Side-chain replacements in an antibody Fv against an OsmC family peroxiredoxin

The target is an OsmC family peroxiredoxin from an Acidobacteriota bacterium: MDDEQGNSGAKPIELALLALGGCTGFDVITILRKMRQPVVGYDIELHAQQRSEPPRVFTHVTIKHKLSGRIKPEALEKAIHLSETRYCSVSAMIAKTAKIETTFEIIPETEAAGE

The starting Fv has a heavy chain (HC) and a light chain (LC), each numbered sequentially: VH: QVQLQESGPGLVKPSETLSLTCTVSGGSISDSYIYWGWIRQPPGKGLEWIGSIYDSGSTYYNPSLKSRVTISVDTSKNQFSLKMNSMTAADTAVYYCARIERGRRGGLYLAFAIIFAYWGQGTLVTVSS VL: QSALTQPPSVSGAPGQRVAISCTGSSANLDGYRKAHWYQQLPRTAPKLLIYGADKRASGVPDRFSGSQSGTSASLVITGLQPEDEADYFCQSFDYDNDAYVFGTGTKVTVL

Backbone model:
Amino acid sequence: MDDEQGNSGAKPIELALLALGGCTGFDVITILRKMRQPVVGYDIELHAQQRSEPPRVFTHVTIKHKLSGRIKPEALEKAIHLSETRYCSVSAMIAKTAKIETTFEIIPETEAAGE
Amino acid sequence: QVQLQESGPGLVKPSETLSLTCTVSGGSISDSYIYWGWIRQPPGKGLEWIGSIYDSGSTYYNPSLKSRVTISVDTSKNQFSLKMNSMTAADTAVYYCARIERGRRGGLYLAFAIIFAYWGQGTLVTVSS
Amino acid sequence: QSALTQPPSVSGAPGQRVAISCTGSSANLDGYRKAHWYQQLPRTAPKLLIYGADKRASGVPDRFSGSQSGTSASLVITGLQPEDEADYFCQSFDYDNDAYVFGTGTKVTVL
């Protein structure tokens, strides 16, 4: 995860962005598995903009869920919905001060034969 | 560009089954991430989603109508259809078919952005004895 | 019954600004769930105007804009023109009822 400033290393605010990714990513994969969706791969990318003046809180956050496998888009959206409204405290906290835009893509699976 | 056209009877007797067909041109009914749906509008009133079909197989219905609605696809004719049983006067409405898309930002899909992107002209169905 | 409430009507003179509200609940509108807006000219099918709360569909003039804060969304028309006289509907997905829902509709009258 990286911010628009291009700085290396983990600033305290960047740990908040990582916490968001870990929190919602864990929720989503857990829920998809319970829904019997065959997830082959899952990456989550986060990007954030900050206020120019202190305190430099997040103002915009983009969450990109990148999944591979035979996953129904509706199942993914239910998993994201449950994370964002029920389970992810970090998302709920950040949403108070930032506009969050959630996107996804589902990449066709490339499962090995006989799996 | 995608175009949709409804066809079917304009008059249905009470208790009978409505059968409508939507013909899709300028695009494939088998496109990924696309839902094909039916919406109705009683005269002078608002819009009600009836149901939709995804990927030629998965169907989603308004729970208030689910018991009497069936949506199906004929991929060889590039068409999808609505059957609604047990019609009553309350079902008199303009019926629209629509191409339902996921909103996009760049090359990505927006979560929770299911939009009714293209609509047919609508066909008035009157339920009367 | 719609889970998205709109005023029944608004009016304005040519050139003026009108705003249409769409009020929902946390089940259908929040910081993540966005409103979409449709224009329905008399005796025609609805046409998409705004999606994702604030993104204009192709070909929609920039005098149409959208915004959303929490469970409340707004469509604004600036520089009102006679051809803007139409019904306007917001739309979202209702997670309590697992249904796509349209707002109650707002008639815009150009005076």

All structures and binding effects here are computational predictions, and none comes from an experiment.

With the starting Fv as the reference, the first mutant is HC R102D. In CDR-H3, HC Arg102 forms a salt bridge with target Glu77 and rests against target Phe104. Predicted binding moves sharply downward. The mutant cannot be placed reliably on the target, so its contacts are unknown. A short, acidic side chain probably loses the reach to Phe104 while setting a like charge near Glu77.

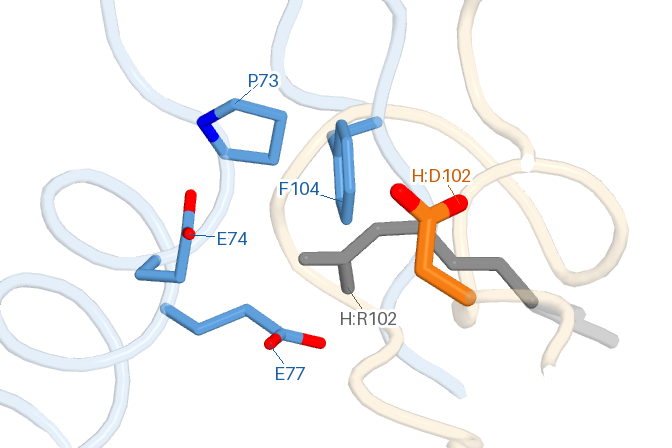
HC R102D is laid onto the reference pose, with the old side chain in gray, the new one in orange and target Pro73, Glu74, Glu77 and Phe104 in blue. Here and below, any dashes link polar atoms that lie close in one sampled model; the text counts only contacts that most of the models share.

HC R105E changes another CDR-H3 arginine, which lies against Glu101 on a target strand and forms a salt bridge with it. The mutant is predicted to be a worse binder than the reference. No dependable pose emerges, but turning an attractive charge pair into a repulsive one is a likely cause.

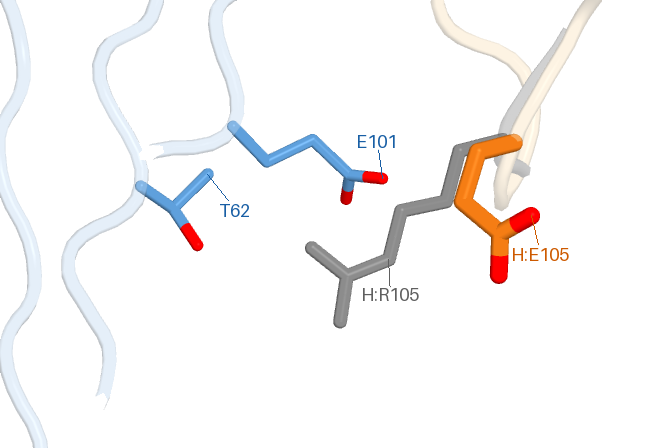
HC R105E is shown with target Thr62 and Glu101.

HC A111E replaces a CDR-H3 alanine that contacts target Thr102 and Phe104 and shares a backbone-to-backbone hydrogen bond with Thr102. In this binder, the replacement is expected to impair binding severely. The resulting complex is uncertain. Backbone pairing brings two chains close together, so there may be little room for a long side chain, and burying a charge would add to the cost.

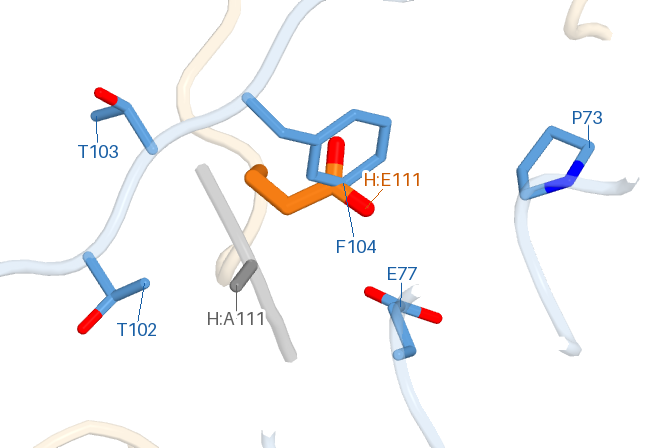
HC A111E is overlaid on the reference pose near target Pro73, Glu77, Thr102, Thr103 and Phe104.

Next door, HC F112L replaces a ring that sits against Glu77, Ile80 and His81 on a target helix, while the residue's backbone hydrogen-bonds to Glu77. The computed direction for binding is steeply downward, with no trustworthy pose. Leucine is still hydrophobic, but it probably cannot cover the helix surface as a broad, flat ring does.

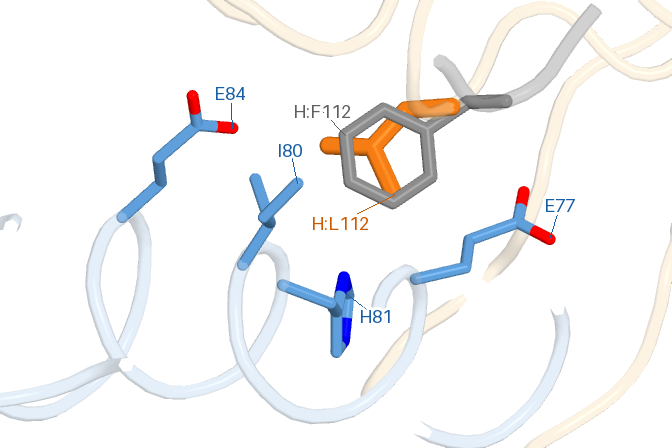
HC F112L is shown with target Glu77, Ile80, His81 and Glu84.

HC L108I alters a CDR-H3 leucine that lies across Lys64, Thr103 and Glu105 on the target's strands. This mutant is modelled as a poorer binder than the reference, and its placement is unresolved. Isoleucine is the same size as leucine but branches nearer the backbone, which may hinder the shape the loop needs here.

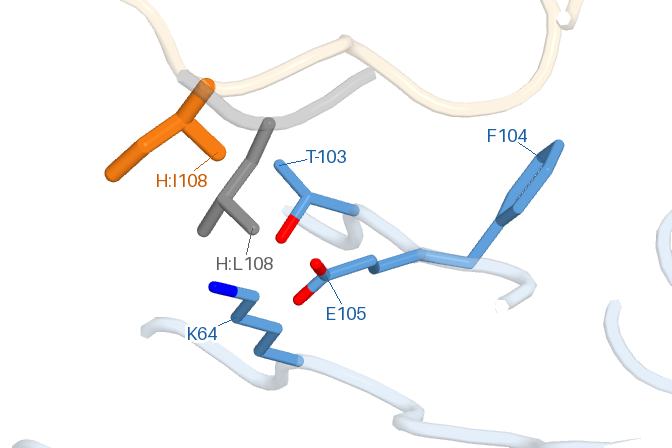
HC L108I is shown with target Lys64, Thr103, Phe104 and Glu105.

HC Y109I replaces a CDR-H3 tyrosine that contacts target Phe104 and pairs with it through a backbone hydrogen bond. The replacement has essentially no effect on predicted binding, and the reference stays. Isoleucine keeps both interactions, suggesting that the backbone matters more here than the ring. Elsewhere, LC Tyr95 gains contact with target Glu77, LC Tyr32 trades target Ser91 and Ile100 for Thr85, and HC Leu108 leaves target Glu105.

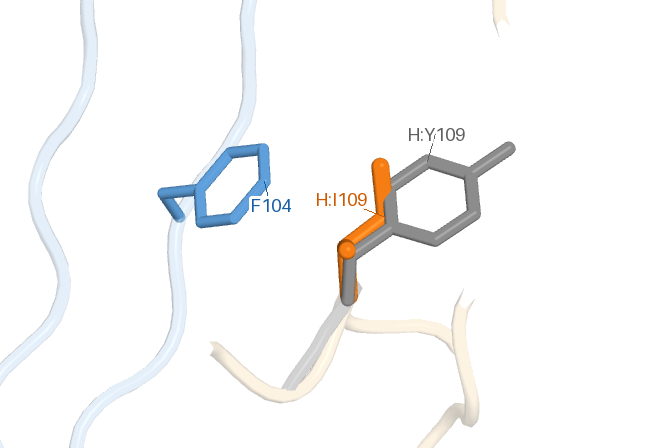
HC Y109I is shown with target Phe104.

In CDR-L1, LC R33F replaces an arginine that lies against target His81, hydrogen-bonds to it and forms a salt bridge with target Glu84. Predicted binding falls steeply, and the model settles on no clear pose. Phenylalanine offers bulk but neither a charge nor a hydrogen-bond donor, which this polar stretch of helix appears to need.

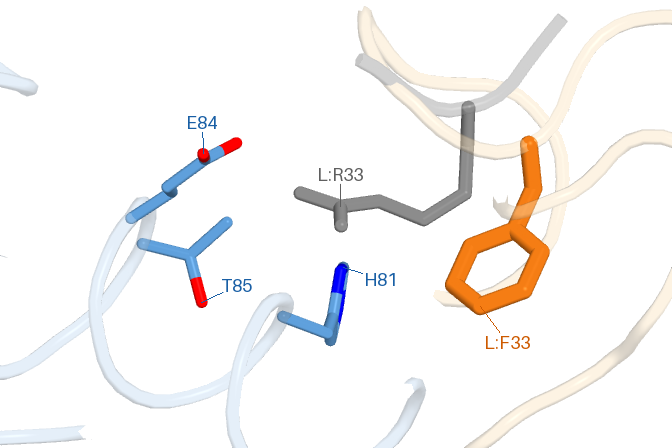
LC R33F is shown with target His81, Glu84 and Thr85.

HC F112Y adds a hydroxyl to the ring that contacts target Glu77, Ile80 and His81. The mutant is predicted to bind better than the reference and takes its place. Tyr112 keeps the contacts with Glu77 and His81, gives up Ile80, and now touches and hydrogen-bonds to Glu84. LC Arg33 meanwhile loses its hydrogen bond to His81 and its salt bridge to Glu84. Taken with the leucine mutant, this suggests that the site wants an aromatic ring and rewards a polar tip.

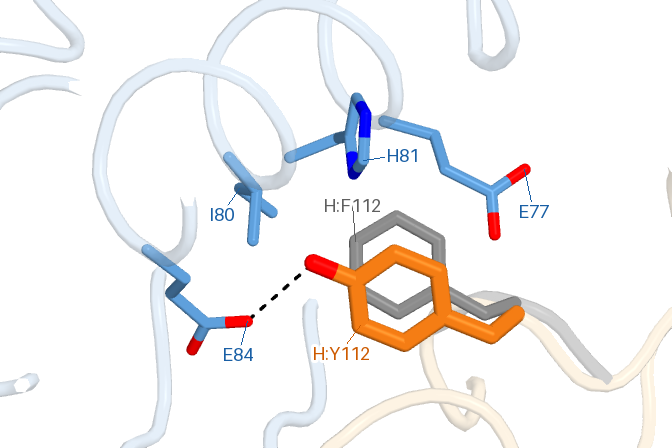
HC F112Y is shown with target Glu77, Ile80, His81 and Glu84.

LC Y95G removes a CDR-L3 side chain that rests on target His81. Introduced into the new reference, it impairs modelled binding. Glycine only grazes His81, and HC Tyr33 also loses its packing against target Ile106. The ring probably supplies useful cover for the histidine, and glycine may also loosen the loop.

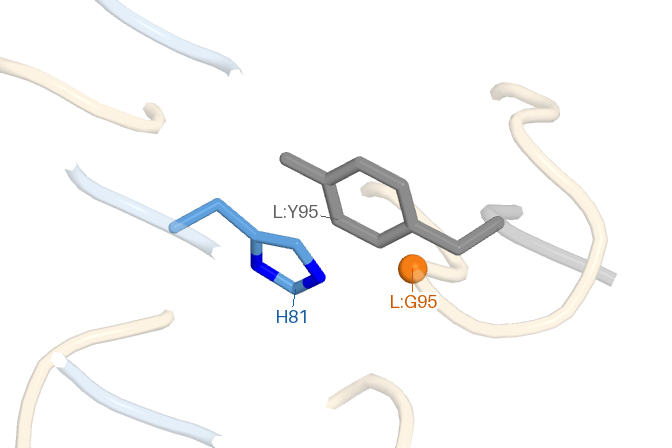
LC Y95G is shown with target His81.

In CDR-H1, HC Y33E replaces a tyrosine that contacts target Pro73 and Ile106 and hydrogen-bonds to the Ile106 backbone. Predicted binding moves in neither direction, and the replacement is not kept. The glutamate makes no lasting contact with the target, while HC Ala111 gains contact with target Phe104. The tyrosine's interactions apparently contribute little, or are easily compensated.

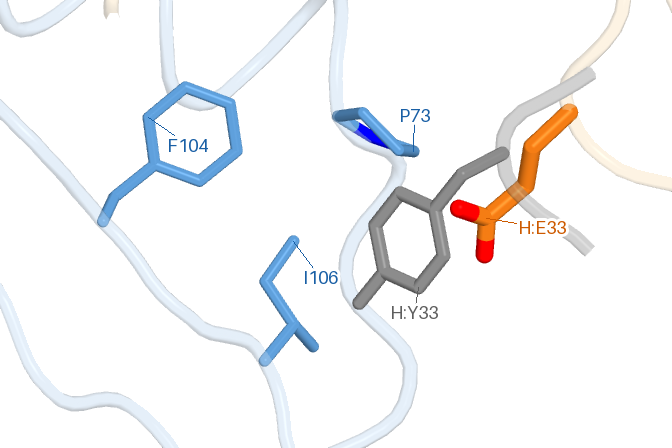
HC Y33E is shown with target Pro73, Phe104 and Ile106.

HC L108P returns to the leucine lying over target Lys64, Thr103 and Glu105. This mutant is expected to be a far worse binder than the reference, and no credible complex is found. Proline restricts the backbone and lacks an amide hydrogen, so it may distort CDR-H3 just beside the stretch that pairs with the target strand.

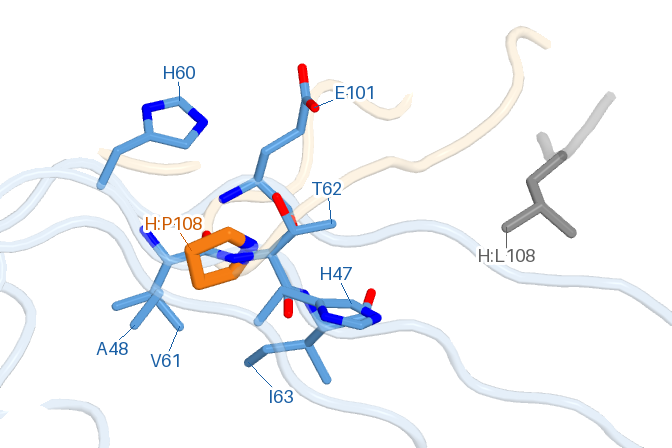
HC L108P is laid onto the reference pose, with target residues including His60, Thr62, Ile63 and Glu101.

HC L108E puts an acid in place of the same leucine, over target Lys64, Thr103 and Glu105. The replacement improves predicted binding and is carried forward with HC F112Y. Glu108 leaves Glu105 but stays against Lys64 and Thr103, adding a salt bridge to the former and a hydrogen bond to the latter. Target His81 also gains hydrogen bonds from LC Arg33 and, at its backbone, from HC Tyr112. Glutamate probably succeeds by combining leucine's freedom near the backbone with a tip that complements these polar neighbors.

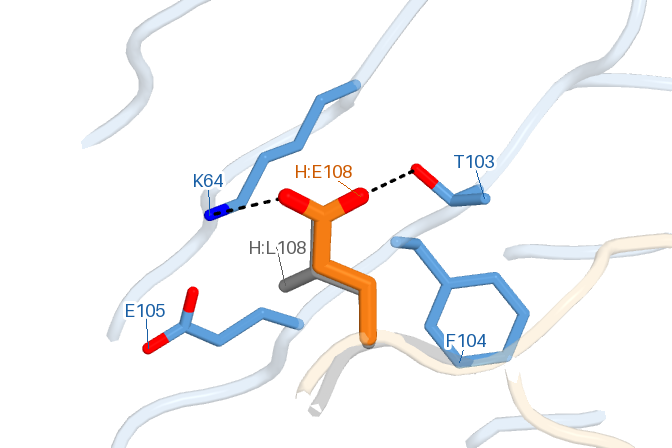
HC L108E is shown with target Lys64, Thr103, Phe104 and Glu105.

HC R105T puts a small, neutral residue in place of the arginine that contacts and salt-bridges target Glu101. Computed binding drops sharply, and the pose is left in doubt. Since threonine introduces no repulsion, the arginine's own charge and reach seem to matter, as the glutamate mutant also suggests. The models do not show why this loss is the larger one.

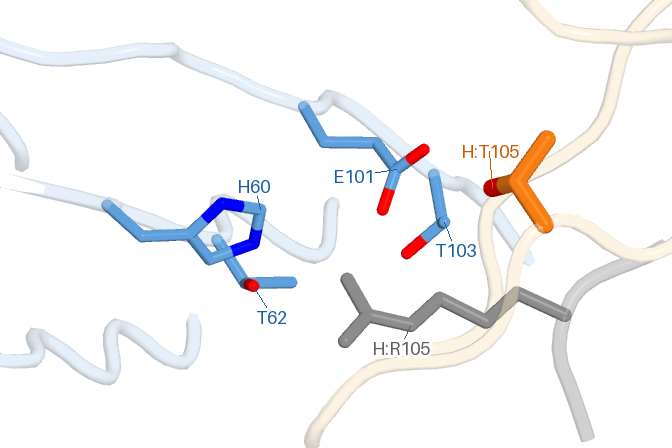
HC R105T is overlaid on the reference pose near target His60, Thr62, Glu101 and Thr103.

LC Y95K exchanges the ring on target His81 for a flexible, positive side chain. The mutant is predicted to bind much less well than the reference. The lysine merely brushes target Thr85, and distant contacts rearrange: HC Tyr35 and Tyr60 release target Glu74, which HC Tyr54 and Ser56 take up. As with glycine, the His81 contact suffers, so the ring may help seat the whole Fv.

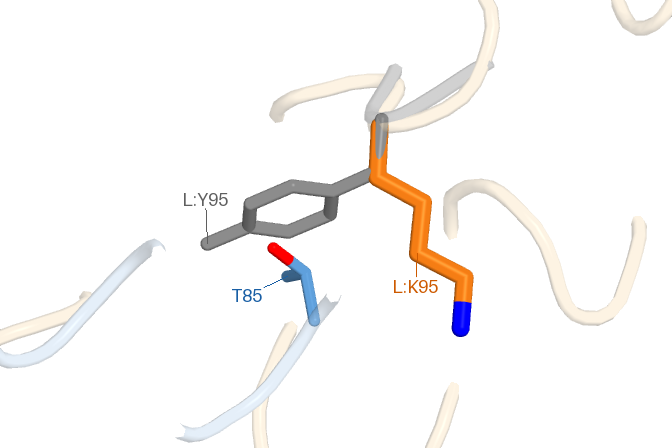
LC Y95K is shown near target Thr85, with the reference binder laid onto the mutant's pose.

LC L29P changes a CDR-L1 leucine that has no persistent contact with the target. In this binder, it improves predicted binding, and the mutant becomes the reference. Proline makes no steady contact either, but the backbone of neighboring LC Asp30 now hydrogen-bonds to target His81. HC Arg102 gains contact with target Pro73 and HC Arg105 with target Thr103, while LC Tyr32 loses its contact with target Glu84 and a hydrogen bond to Ser91. The effect seems indirect, perhaps through stiffening CDR-L1 in a useful shape.

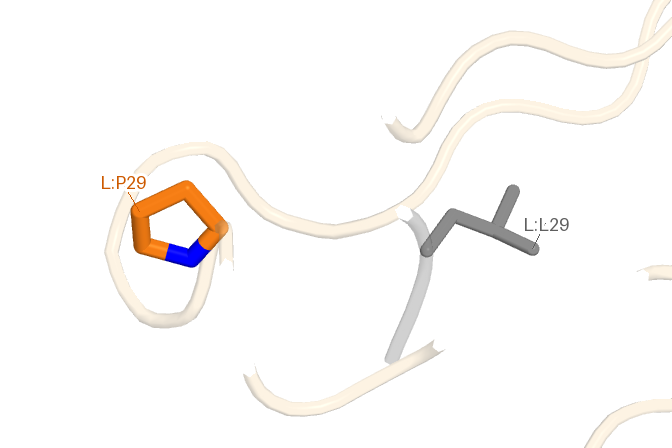
LC L29P is shown with the earlier binder laid onto the mutant's pose and no target residue close enough to draw.

HC Y33A trims the CDR-H1 tyrosine, which in this reference touches only target Pro73. Predicted binding stays about level, and the tyrosine is retained. Alanine forms no stable contact with the target. Its tolerance here, like that of glutamate, suggests a peripheral position.

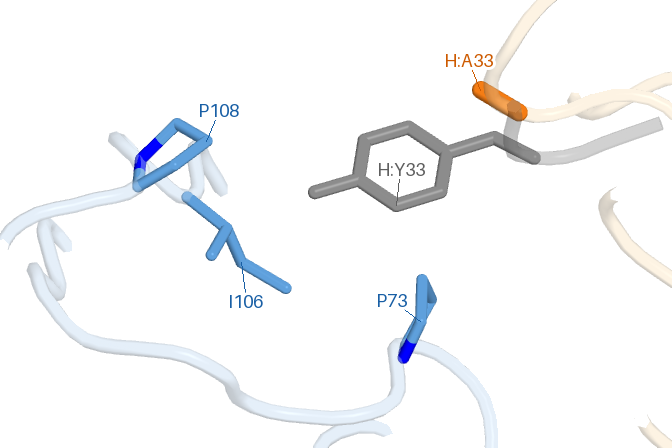
HC Y33A is shown with target Pro73, Ile106 and Pro108.

HC E108K reverses the charge of the residue that salt-bridges target Lys64 and hydrogen-bonds to target Thr103. The mutant is modelled as a weaker binder than the reference. Lys108 still touches Thr103 but loses that hydrogen bond and swaps Lys64 for a salt bridge with target Glu105. LC Asp54 gains a salt bridge to target Lys99, while HC Arg105 leaves target Thr103 and LC Tyr95 stops resting on target Glu77. Either charge finds a partner here, but the acid's arrangement appears to fit better.

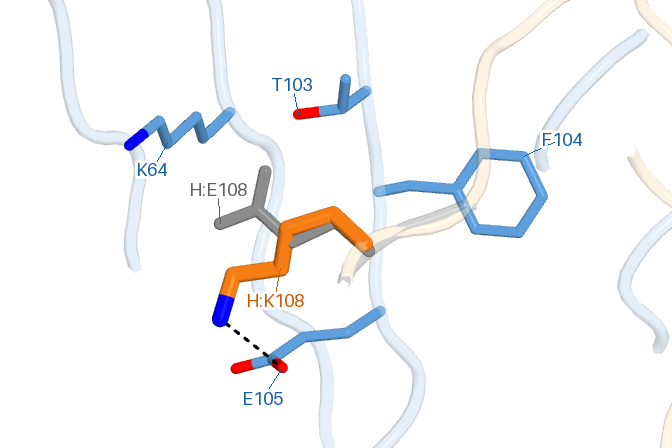
HC E108K is shown with target Lys64, Thr103, Phe104 and Glu105.

The best design carries HC L108E/F112Y and LC L29P. It is predicted to bind far better than the starting Fv, with a confidently modelled interface: VH: QVQLQESGPGLVKPSETLSLTCTVSGGSISDSYIYWGWIRQPPGKGLEWIGSIYDSGSTYYNPSLKSRVTISVDTSKNQFSLKMNSMTAADTAVYYCARIERGRRGGEYLAYAIIFAYWGQGTLVTVSS VL: QSALTQPPSVSGAPGQRVAISCTGSSANPDGYRKAHWYQQLPRTAPKLLIYGADKRASGVPDRFSGSQSGTSASLVITGLQPEDEADYFCQSFDYDNDAYVFGTGTKVTVL

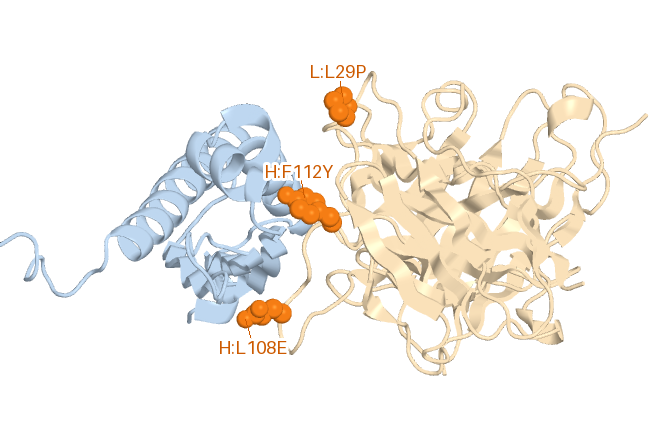
The final complex shows the target in pale blue, the binder in pale orange and the side chains that differ from the start as orange spheres.

Along the target's strands, the predictions favor a CDR-H3 that pairs its backbone with target Thr102 and Phe104. That means a small residue such as alanine at HC 111, while HC 109 accepts tyrosine or isoleucine. They also favor matched charges: glutamate at HC 108 for target Lys64 and Thr103, and arginines at HC 105 for target Glu101 and at HC 102 for the helical Glu77.

Around His81 and Glu84 on the target helix, the predictions favor tyrosines at HC 112 and LC 95 and arginine at LC 33, supported indirectly by proline at LC 29. HC 33 appears to ask for little. The changes to avoid are removing those arginines or rings, crowding HC 111 with a long acid, and putting proline, isoleucine or a positive charge at HC 108.